A tryptophan, the only one at the site considered here, lies in a loop of the target, a DUF1569 domain-containing protein from Planctomycetota. Mutations were tried in an 84-residue minibinder against this protein, each trial being compared with the best design so far, the working design. All structures and outcomes below were predicted by computation, and none was measured.

Target sequence: MTTVDTKTAPRRSLTLGSIDELERELDRIDAAIQAGTIGHTGNWTPGQIGEHCAKFMRFSIDGFPTLAPGILRFFGRMFLLKKAMGPEPLPSGFKLPKQASVLLPSDSVTDATGIGELRMQVKRLQNGERMTQTSPLLGKLTHEQWVVLQLKHCAMHLSFITY

Starting binder sequence: MAEELTEEQREEMIEFLRGRLPDYGFTDEQLKEILDNLVEKMTIVMEEFEKEAEEQGEDGEFDFDALIDAQDKAMDEAVKRVLQ

Predicted structure:
Amino acid sequence: MTTVDTKTAPRRSLTLGSIDELERELDRIDAAIQAGTIGHTGNWTPGQIGEHCAKFMRFSIDGFPTLAPGILRFFGRMFLLKKAMGPEPLPSGFKLPKQASVLLPSDSVTDATGIGELRMQVKRLQNGERMTQTSPLLGKLTHEQWVVLQLKHCAMHLSFITY
Amino acid sequence: MAEELTEEQREEMIEFLRGRLPDYGFTDEQLKEILDNLVEKMTIVMEEFEKEAEEQGEDGEFDFDALIDAQDKAMDEAVKRVLQ
């Protein structure tokens, strides 16, 4: 009934060390979808989580439609890049700003469809496509830096999925 | 936080400022002063951004337009300080 506070909501401890590990996590999620045991502890359904993560990954390959102003990207990079590339998980509970509304999942996406969209982007990376686009707040990242960020971003969101 | 800029980052921002502020005719020294002022003010803005992100939780909505306004005001103030 009420929204869940994602800062304190229960969630799994999930760490992803490679794109292949992410694919294996998606295999487990797909198995739970087929078995009817899939659930979630946050405000987004597993499908919505999948769609959101897929969009963020896709835009890192294809381009973000909106970037922060250049000055904010400069300071965002200065204050946030080292922490984003570090070993600590990304924080939960941060709401998307209005300017990032394109990253919001649709209300109607099914679990299979949303997770399938994320798997599609994972396959693009496994097939050799590179993440070369400018981050909306962190500026230019190498593909290798994008891999770190995508794995941490996926781990944070997927941690709210139960199976 | 203000002490974290590398010389490369400083030069990059100086060139950005020179492109944004051509009508003022600022000297290199004035652009460096503007950058120092801007770093000072943006450090405060970004620290408040990080604190608010930690405090809001899911029900809060961060207004990115307010962050853009704060950045614009920081720039105006940084420039105005040099113009006296």

Trial 1, p.Leu38His/p.Leu67Tyr, was expected to reduce affinity. It put more polar rings in place of leucines in the binder's second and third helices. Neither the starting design nor the variant had a reliable placement on the target, so contacts could not explain the result.

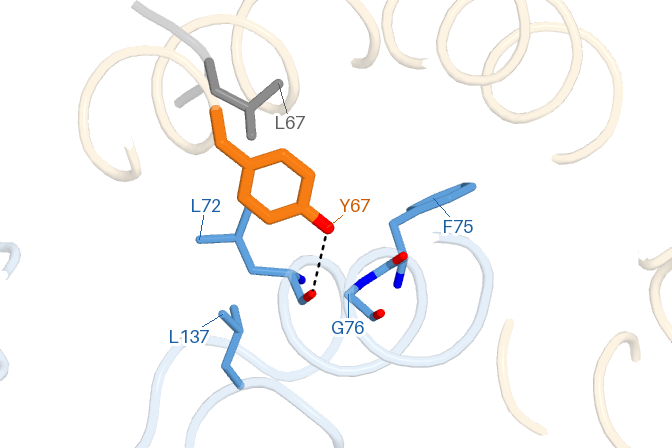
Binder p.Leu67Tyr near target Leu72, Phe75 and Leu137, with the old binder laid onto the new pose (old side chain gray, new one orange, target residues blue). Here and below, any dashes link polar atoms that lie close in one sampled model; only those that persist from model to model count as bonds in the text.

In trial 2, p.Phe16His/p.Met46Asp/p.Glu54Gln/p.Glu58Leu was also expected to reduce affinity. The mutations spanned the first two helices and the loop after them, and made two hydrophobic positions polar. The binding mode remained unresolved.

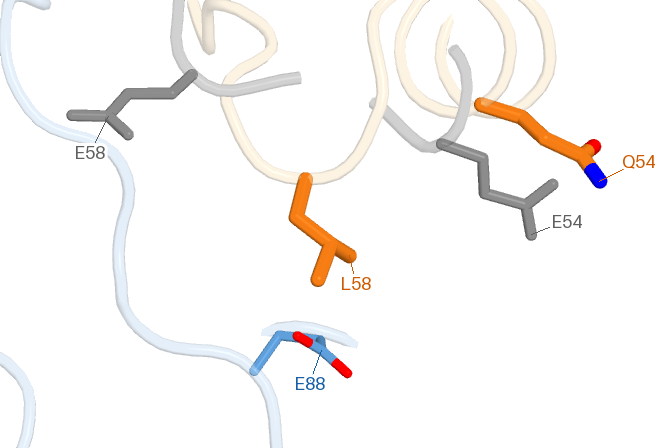
Binder p.Glu58Leu/p.Glu54Gln near target Glu88, with the old binder laid onto the new pose.

Trial 3 tested p.Glu4Leu/p.Glu50Gln/p.Glu58Phe/p.Gly60Gln and left predicted affinity about the same. Removing three negative charges from the loops and second helix, and replacing a loop glycine, still gave no dependable model of the complex. The starting sequence remained the working design.

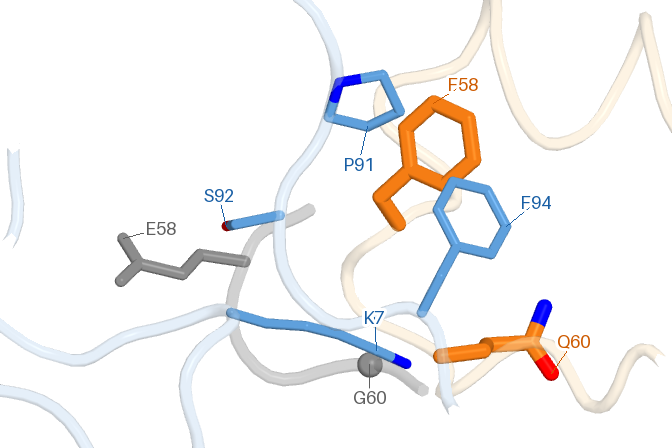
Binder p.Glu58Phe/p.Gly60Gln near target Lys7, Pro91 and Phe94, with the old binder laid onto the new pose.

The pair in trial 4, p.Met46Phe/p.Glu61Gln, was expected to enhance affinity greatly. A defined interface appeared, with binder Phe46, in the second helix, resting against target Leu72, Phe75, Gly76, Phe79 and Leu80. A rigid aromatic ring plausibly suited this hydrophobic helix face, where glycine leaves room among bulky neighbours. Binder Gln61, in the loop, only grazed target Lys95 and Leu104. The contacts pointed to Phe46, but neither mutation was tested alone, and both were carried forward.

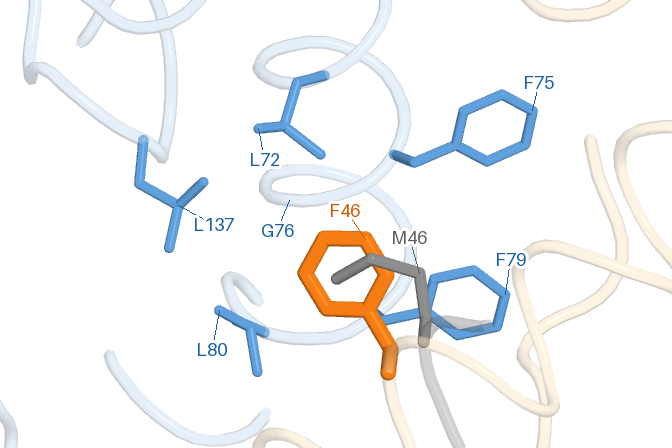
Binder p.Met46Phe with target Leu72, Phe75, Gly76, Phe79 and Leu80.

For p.Phe49Leu, in trial 5, the expectation was reduced affinity. Binder Phe49, one turn along the second helix, had lain against target Leu80 and Leu137, whereas leucine kept no persistent contact. Binder Glu50 also lost its hold on target Leu80. The smaller side chain was apparently unable to span this hydrophobic patch.

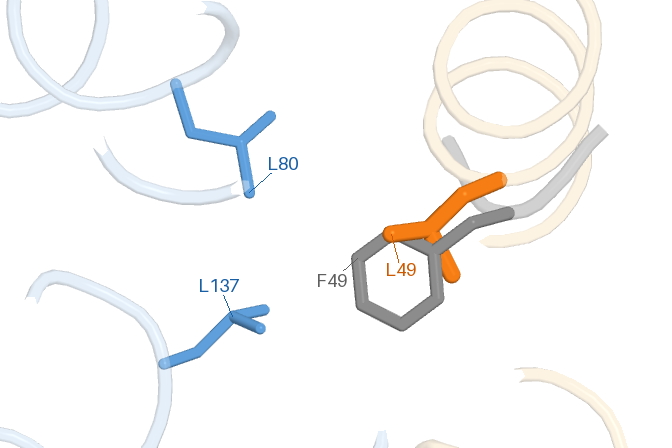
Binder p.Phe49Leu with target Leu80 and Leu137.

Trial 6 introduced p.Thr43Ser, which was expected to enhance affinity by a large margin. Both residues, in the second helix, touched target Phe79, so the local contact did not explain the gain. Elsewhere, binder Met13 reached target Phe75, binder Val39 reached target Met78, and binder Glu58 gained a hydrogen bond to the backbone of target Trp44, although a few other contacts lapsed. Losing a methyl group may have let the helices settle together more comfortably. Ser43 joined the working design.

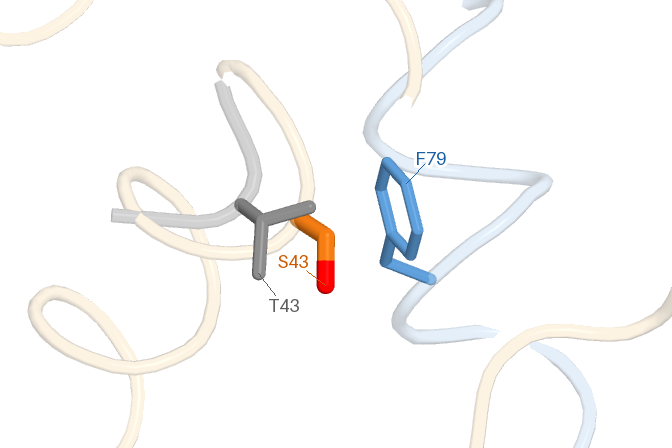
Binder p.Thr43Ser with target Phe79.

In trial 7, p.Glu58Asp/p.Asp59Glu/p.Phe64Glu/p.Met75Glu was expected to reduce affinity. In the binder loop, Asp58 formed a salt bridge with target Arg11, while Glu59 took over the hydrogen bonds from Glu58 to the backbone of target Asn43 and Trp44. Binder Phe64, at the start of the third helix, had covered target Leu67, Ala68 and Pro97 among others, but glutamate packed only against Ala68. Binder position 75 stayed marginal. A charge on that largely nonpolar patch was a plausible, though unisolated, cause.

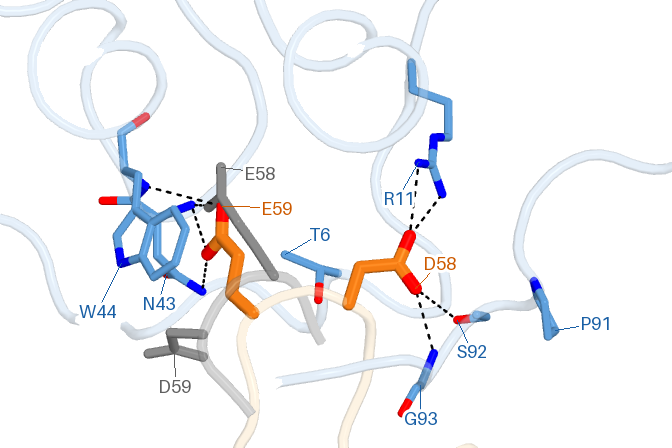
Binder p.Glu58Asp/p.Asp59Glu with target Thr6, Arg11, Asn43 and Trp44.

Reduced affinity was likewise expected from p.Gln71Leu in trial 8. Binder Gln71, in the third helix, had packed against target Ile71 and Leu72 and hydrogen-bonded to the backbone of Leu72. Leucine kept the packing and added target Phe75, but could not form the bond. The extra hydrophobic contact seemingly failed to repay the polar one.

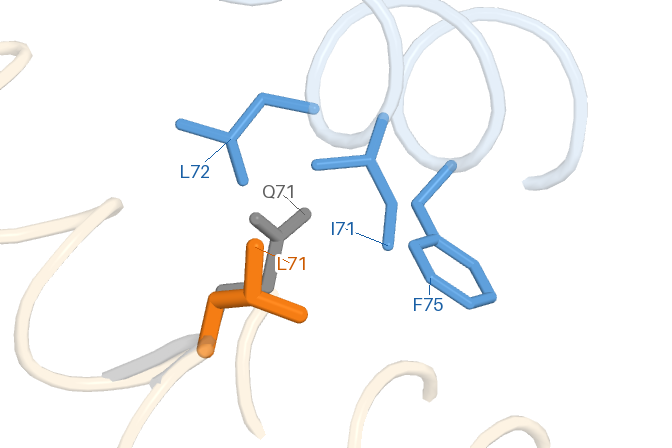
Binder p.Gln71Leu with target Ile71, Leu72 and Phe75.

Trial 9, p.Glu58Pro/p.Phe62Val/p.Phe64Ile/p.Asp65Gln, was expected to leave affinity essentially unchanged and was not adopted. Binder Pro58 gave up the glutamate's hydrogen bonds. Binder Val62 and Ile64 covered less surface than the phenylalanines but kept their backbone bonds to target Leu96, Lys98 and Gln99, while binder position 65 stayed peripheral. New contacts from the second helix to target Ser92 and Gly93 may have offset the losses.

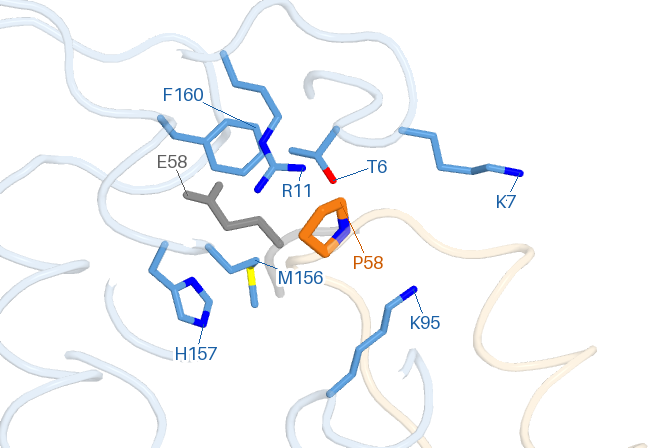
Binder p.Glu58Pro with target Thr6, Met156 and Phe160.

With p.Asp59Gly/p.Asp65Gln, trial 10 was expected to reduce affinity. Binder Asp59, in the loop, had rested on target Trp44, which glycine scarcely reached. Binder position 65 only brushed target Gln99 in either form, but the salt bridge from binder Asp63 to target Lys98 disappeared. Either loss could have contributed.

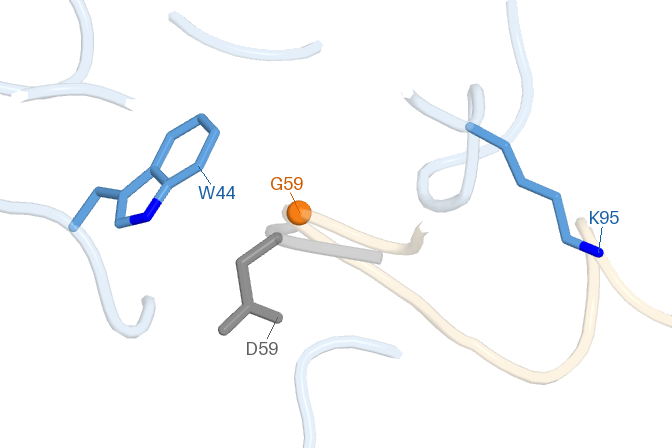
Binder p.Asp59Gly with target Trp44 and Lys95.

Trial 11 combined p.Glu58Ile/p.Asp65Leu/p.Leu67His/p.Met75Gln, and affinity was expected to be sharply reduced. The variant could no longer be placed reliably. Binder Glu58 had bonded to the target loop around Trp44, and binder Leu67, in the third helix, had packed against target Leu72; the other two positions had been marginal. Since proline at 58 was tolerated in trial 9, a polar histidine facing the target leucine was a reasonable but unproven suspect.

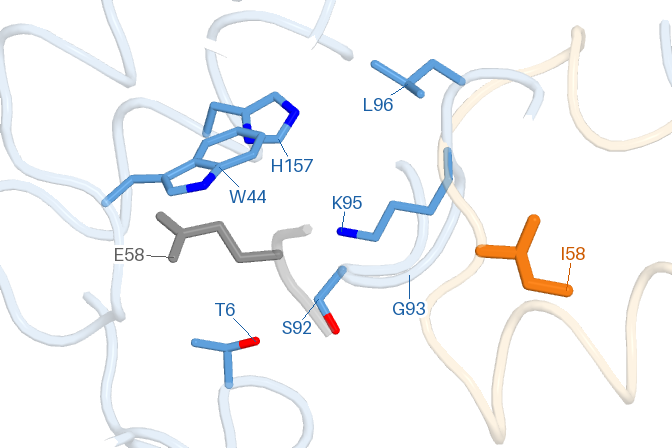
Binder p.Glu58Ile near target Thr6, Trp44 and Lys95, with the variant laid onto the earlier design's pose.

In trial 12, p.Glu3Lys/p.Met13Leu/p.Asp59Gly/p.Asp72Glu was expected to enhance affinity. Binder Leu13, in the first helix, kept the methionine's contacts with target Phe74 and Phe75 but left Ile71. Nearby, binder Glu12 and Phe16 gained contact with target Phe74, and Phe16 also with target Gly70, suggesting a better-seated helix. Binder Lys3 and Glu72 made no lasting contact, and Gly59 made very little. No mutation could be credited individually, though Gly59, also present in trial 10, was evidently tolerable in this company. All four entered the working design.

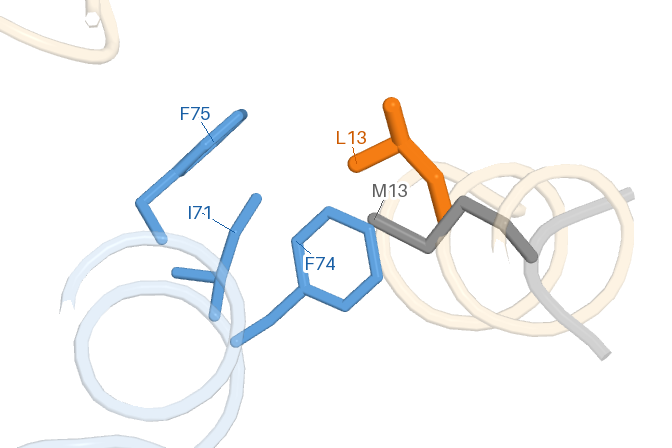
Binder p.Met13Leu with target Ile71, Phe74 and Phe75.

Trial 13 examined p.Val39His, for which greatly reduced affinity was expected. Binder Val39, in the second helix, had packed against target Met78. Histidine touched both Met78 and Phe75, but binder Phe16 left target Phe74 and the salt bridge from binder Glu52 to target Lys95 broke. The larger, polar ring probably fitted poorly between hydrophobic surfaces and disturbed distant contacts.

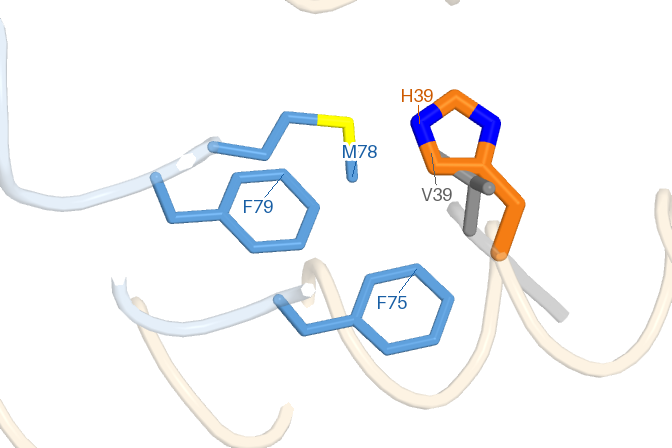
Binder p.Val39His with target Phe75, Met78 and Phe79.

The combination in trial 14, p.Val39His/p.Phe64Ile, was again expected to reduce affinity severely. The binder shifted, and its His39 met target Phe75 instead of Met78. Binder Ile64 touched target Phe94 and Pro97 but lost Leu67, Ala68 and the backbone bond to Gln99. Histidine alone had been enough for a large predicted loss, so the share due to isoleucine was unclear.

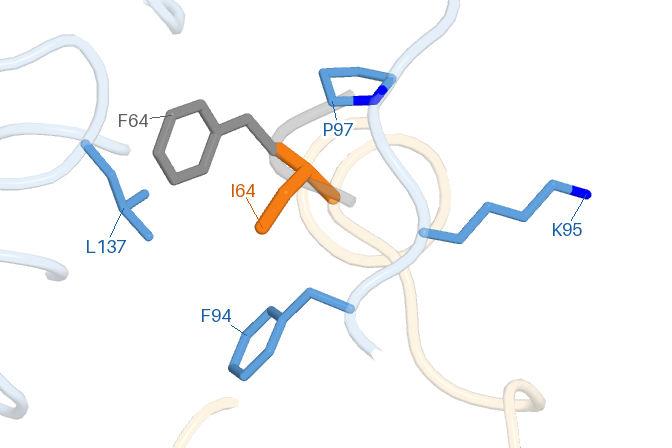
Binder p.Phe64Ile near target Phe94, Lys95 and Pro97, with the old binder laid onto the new pose.

In trial 15, p.Val39His/p.Ala53Met/p.Glu54Lys/p.Phe62Ile was expected to reduce affinity markedly. The binder again moved, with its His39 against target Phe75 and Met78. At the end of the second helix, Met53 left target Lys95 for Pro91 and Phe94, and Lys54 lost the glutamate's contact with Pro91. Binder Ile62 bonded to the backbone of target Lys95 rather than Leu96 and Lys98, suggesting that the loops had slipped out of register. His39 again confounded the other mutations.

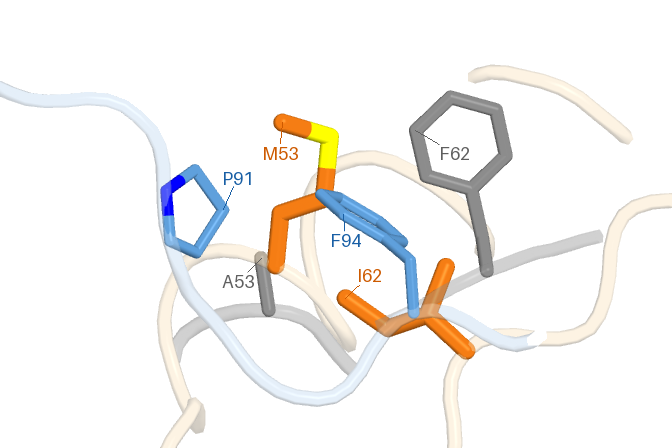
Binder p.Phe62Ile/p.Ala53Met near target Pro91 and Phe94, with the old binder laid onto the new pose.

Trial 16, p.Glu52Ala/p.Phe64Met, was expected to reduce affinity. Alanine removed the salt bridge from the binder's second helix to target Lys95, and binder Phe49 and Ala53 also left that lysine. Binder Met64 kept packing against target Ala68, Pro97 and Gln99, but lost Leu67 and the backbone bond to Gln99. Both mutations thus appeared to loosen the grip on the target loop.

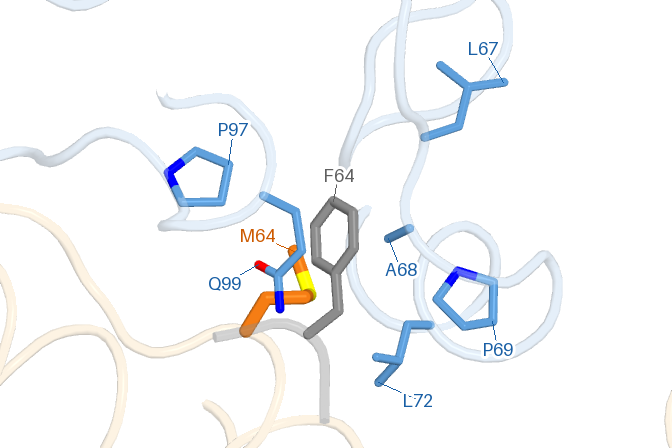
Binder p.Phe64Met with target Leu67, Ala68, Pro97 and Gln99.

For p.Gly60Val/p.Gln61Val, in trial 17, affinity was expected to be strongly reduced. Binder Gly60 had formed a backbone hydrogen bond with target Leu96 that valine did not, whereas binder position 61 still touched target Lys98. Binder Phe49 and Ala53 also withdrew from target Lys95. Adjacent beta-branched residues may have denied the loop a shape that glycine adopts easily.

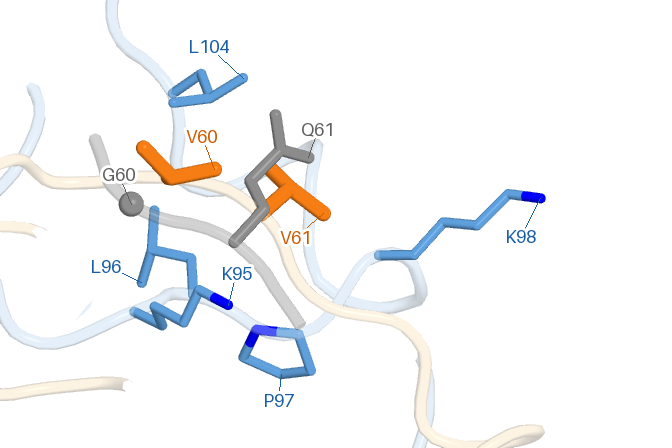
Binder p.Gln61Val/p.Gly60Val with target Lys95, Leu96 and Lys98.

Trial 18 tested p.Gly60Val/p.Phe62Val/p.Phe64Ile/p.Gln71Asn, which was expected to reduce affinity. Binder Val60 and Val62 both lost their backbone bonds to target Leu96, and Val62 kept only its bond to Lys98. Binder Ile64 gained target Leu72 but lost Leu67, Ala68 and the bond to Gln99. Binder Asn71 touched target Leu72 as well as Ile71. Because Val62 and Ile64 had been tolerated in trial 9, on an earlier working design, suspicion fell on Val60, although Asn71 could not be excluded.

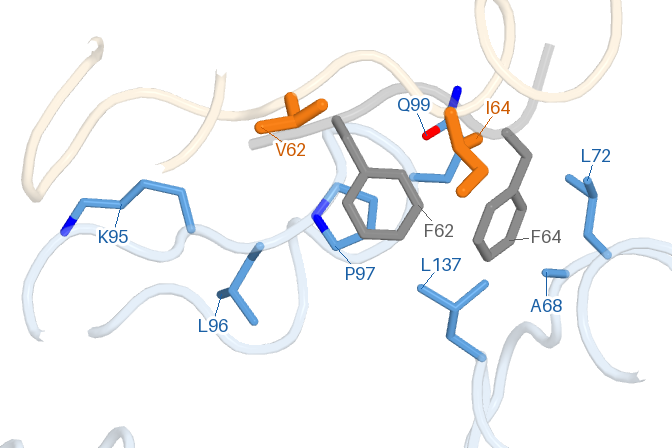
Binder p.Phe64Ile/p.Phe62Val with target Leu72, Leu96, Pro97 and Gln99.

The best design overall came from trial 12 and carried p.Glu3Lys/p.Met13Leu/p.Thr43Ser/p.Met46Phe/p.Asp59Gly/p.Glu61Gln/p.Asp72Glu. It had a confidently modelled interface and was expected to have much higher affinity than the starting design.

Final binder sequence: MAKELTEEQREELIEFLRGRLPDYGFTDEQLKEILDNLVEKMSIVFEEFEKEAEEQGEGGQFDFDALIDAQEKAMDEAVKRVLQ

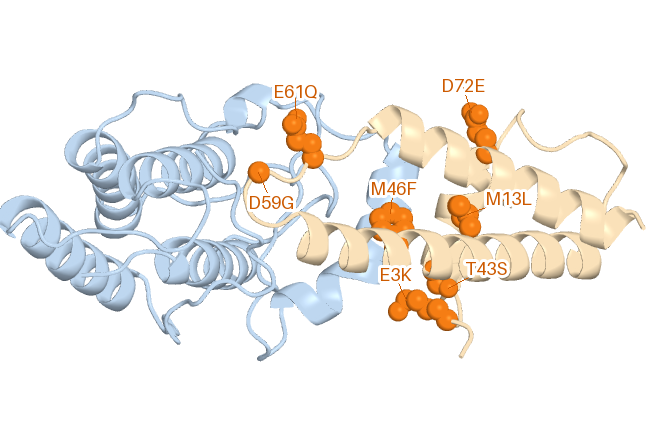
The final complex, with the target in pale blue, the binder in pale orange and the side chains that differ from the start as orange spheres.

Taken together, the predictions favored hydrophobic coverage of the target helix from Gly70 to Leu80. Binder Phe46 lay at its centre, with Phe49 bridging target Leu80 and Leu137, Leu13 and Phe16 around target Phe74, and Leu67 and Ile68 against target Leu72. Small side chains were preferred beside target Met78 and Phe79, namely valine at binder position 39 and serine at 43. Glutamine was preferred to leucine at binder position 71.

The predictions also favored backbone pairing with the target loop from Leu96 to Gln99, through binder Gly60, Phe62 and Phe64, with binder Glu52 meeting target Lys95. Binder Glu58 bonded to the backbone at target Trp44, although it and those two phenylalanines were replaced together once without predicted loss. The clearest things to avoid in the binder were histidine at 39, leucine at 49 or 71, and threonine at 43. Valine at 60 and a charge at 64 were also disfavored, but only in combination with other mutations.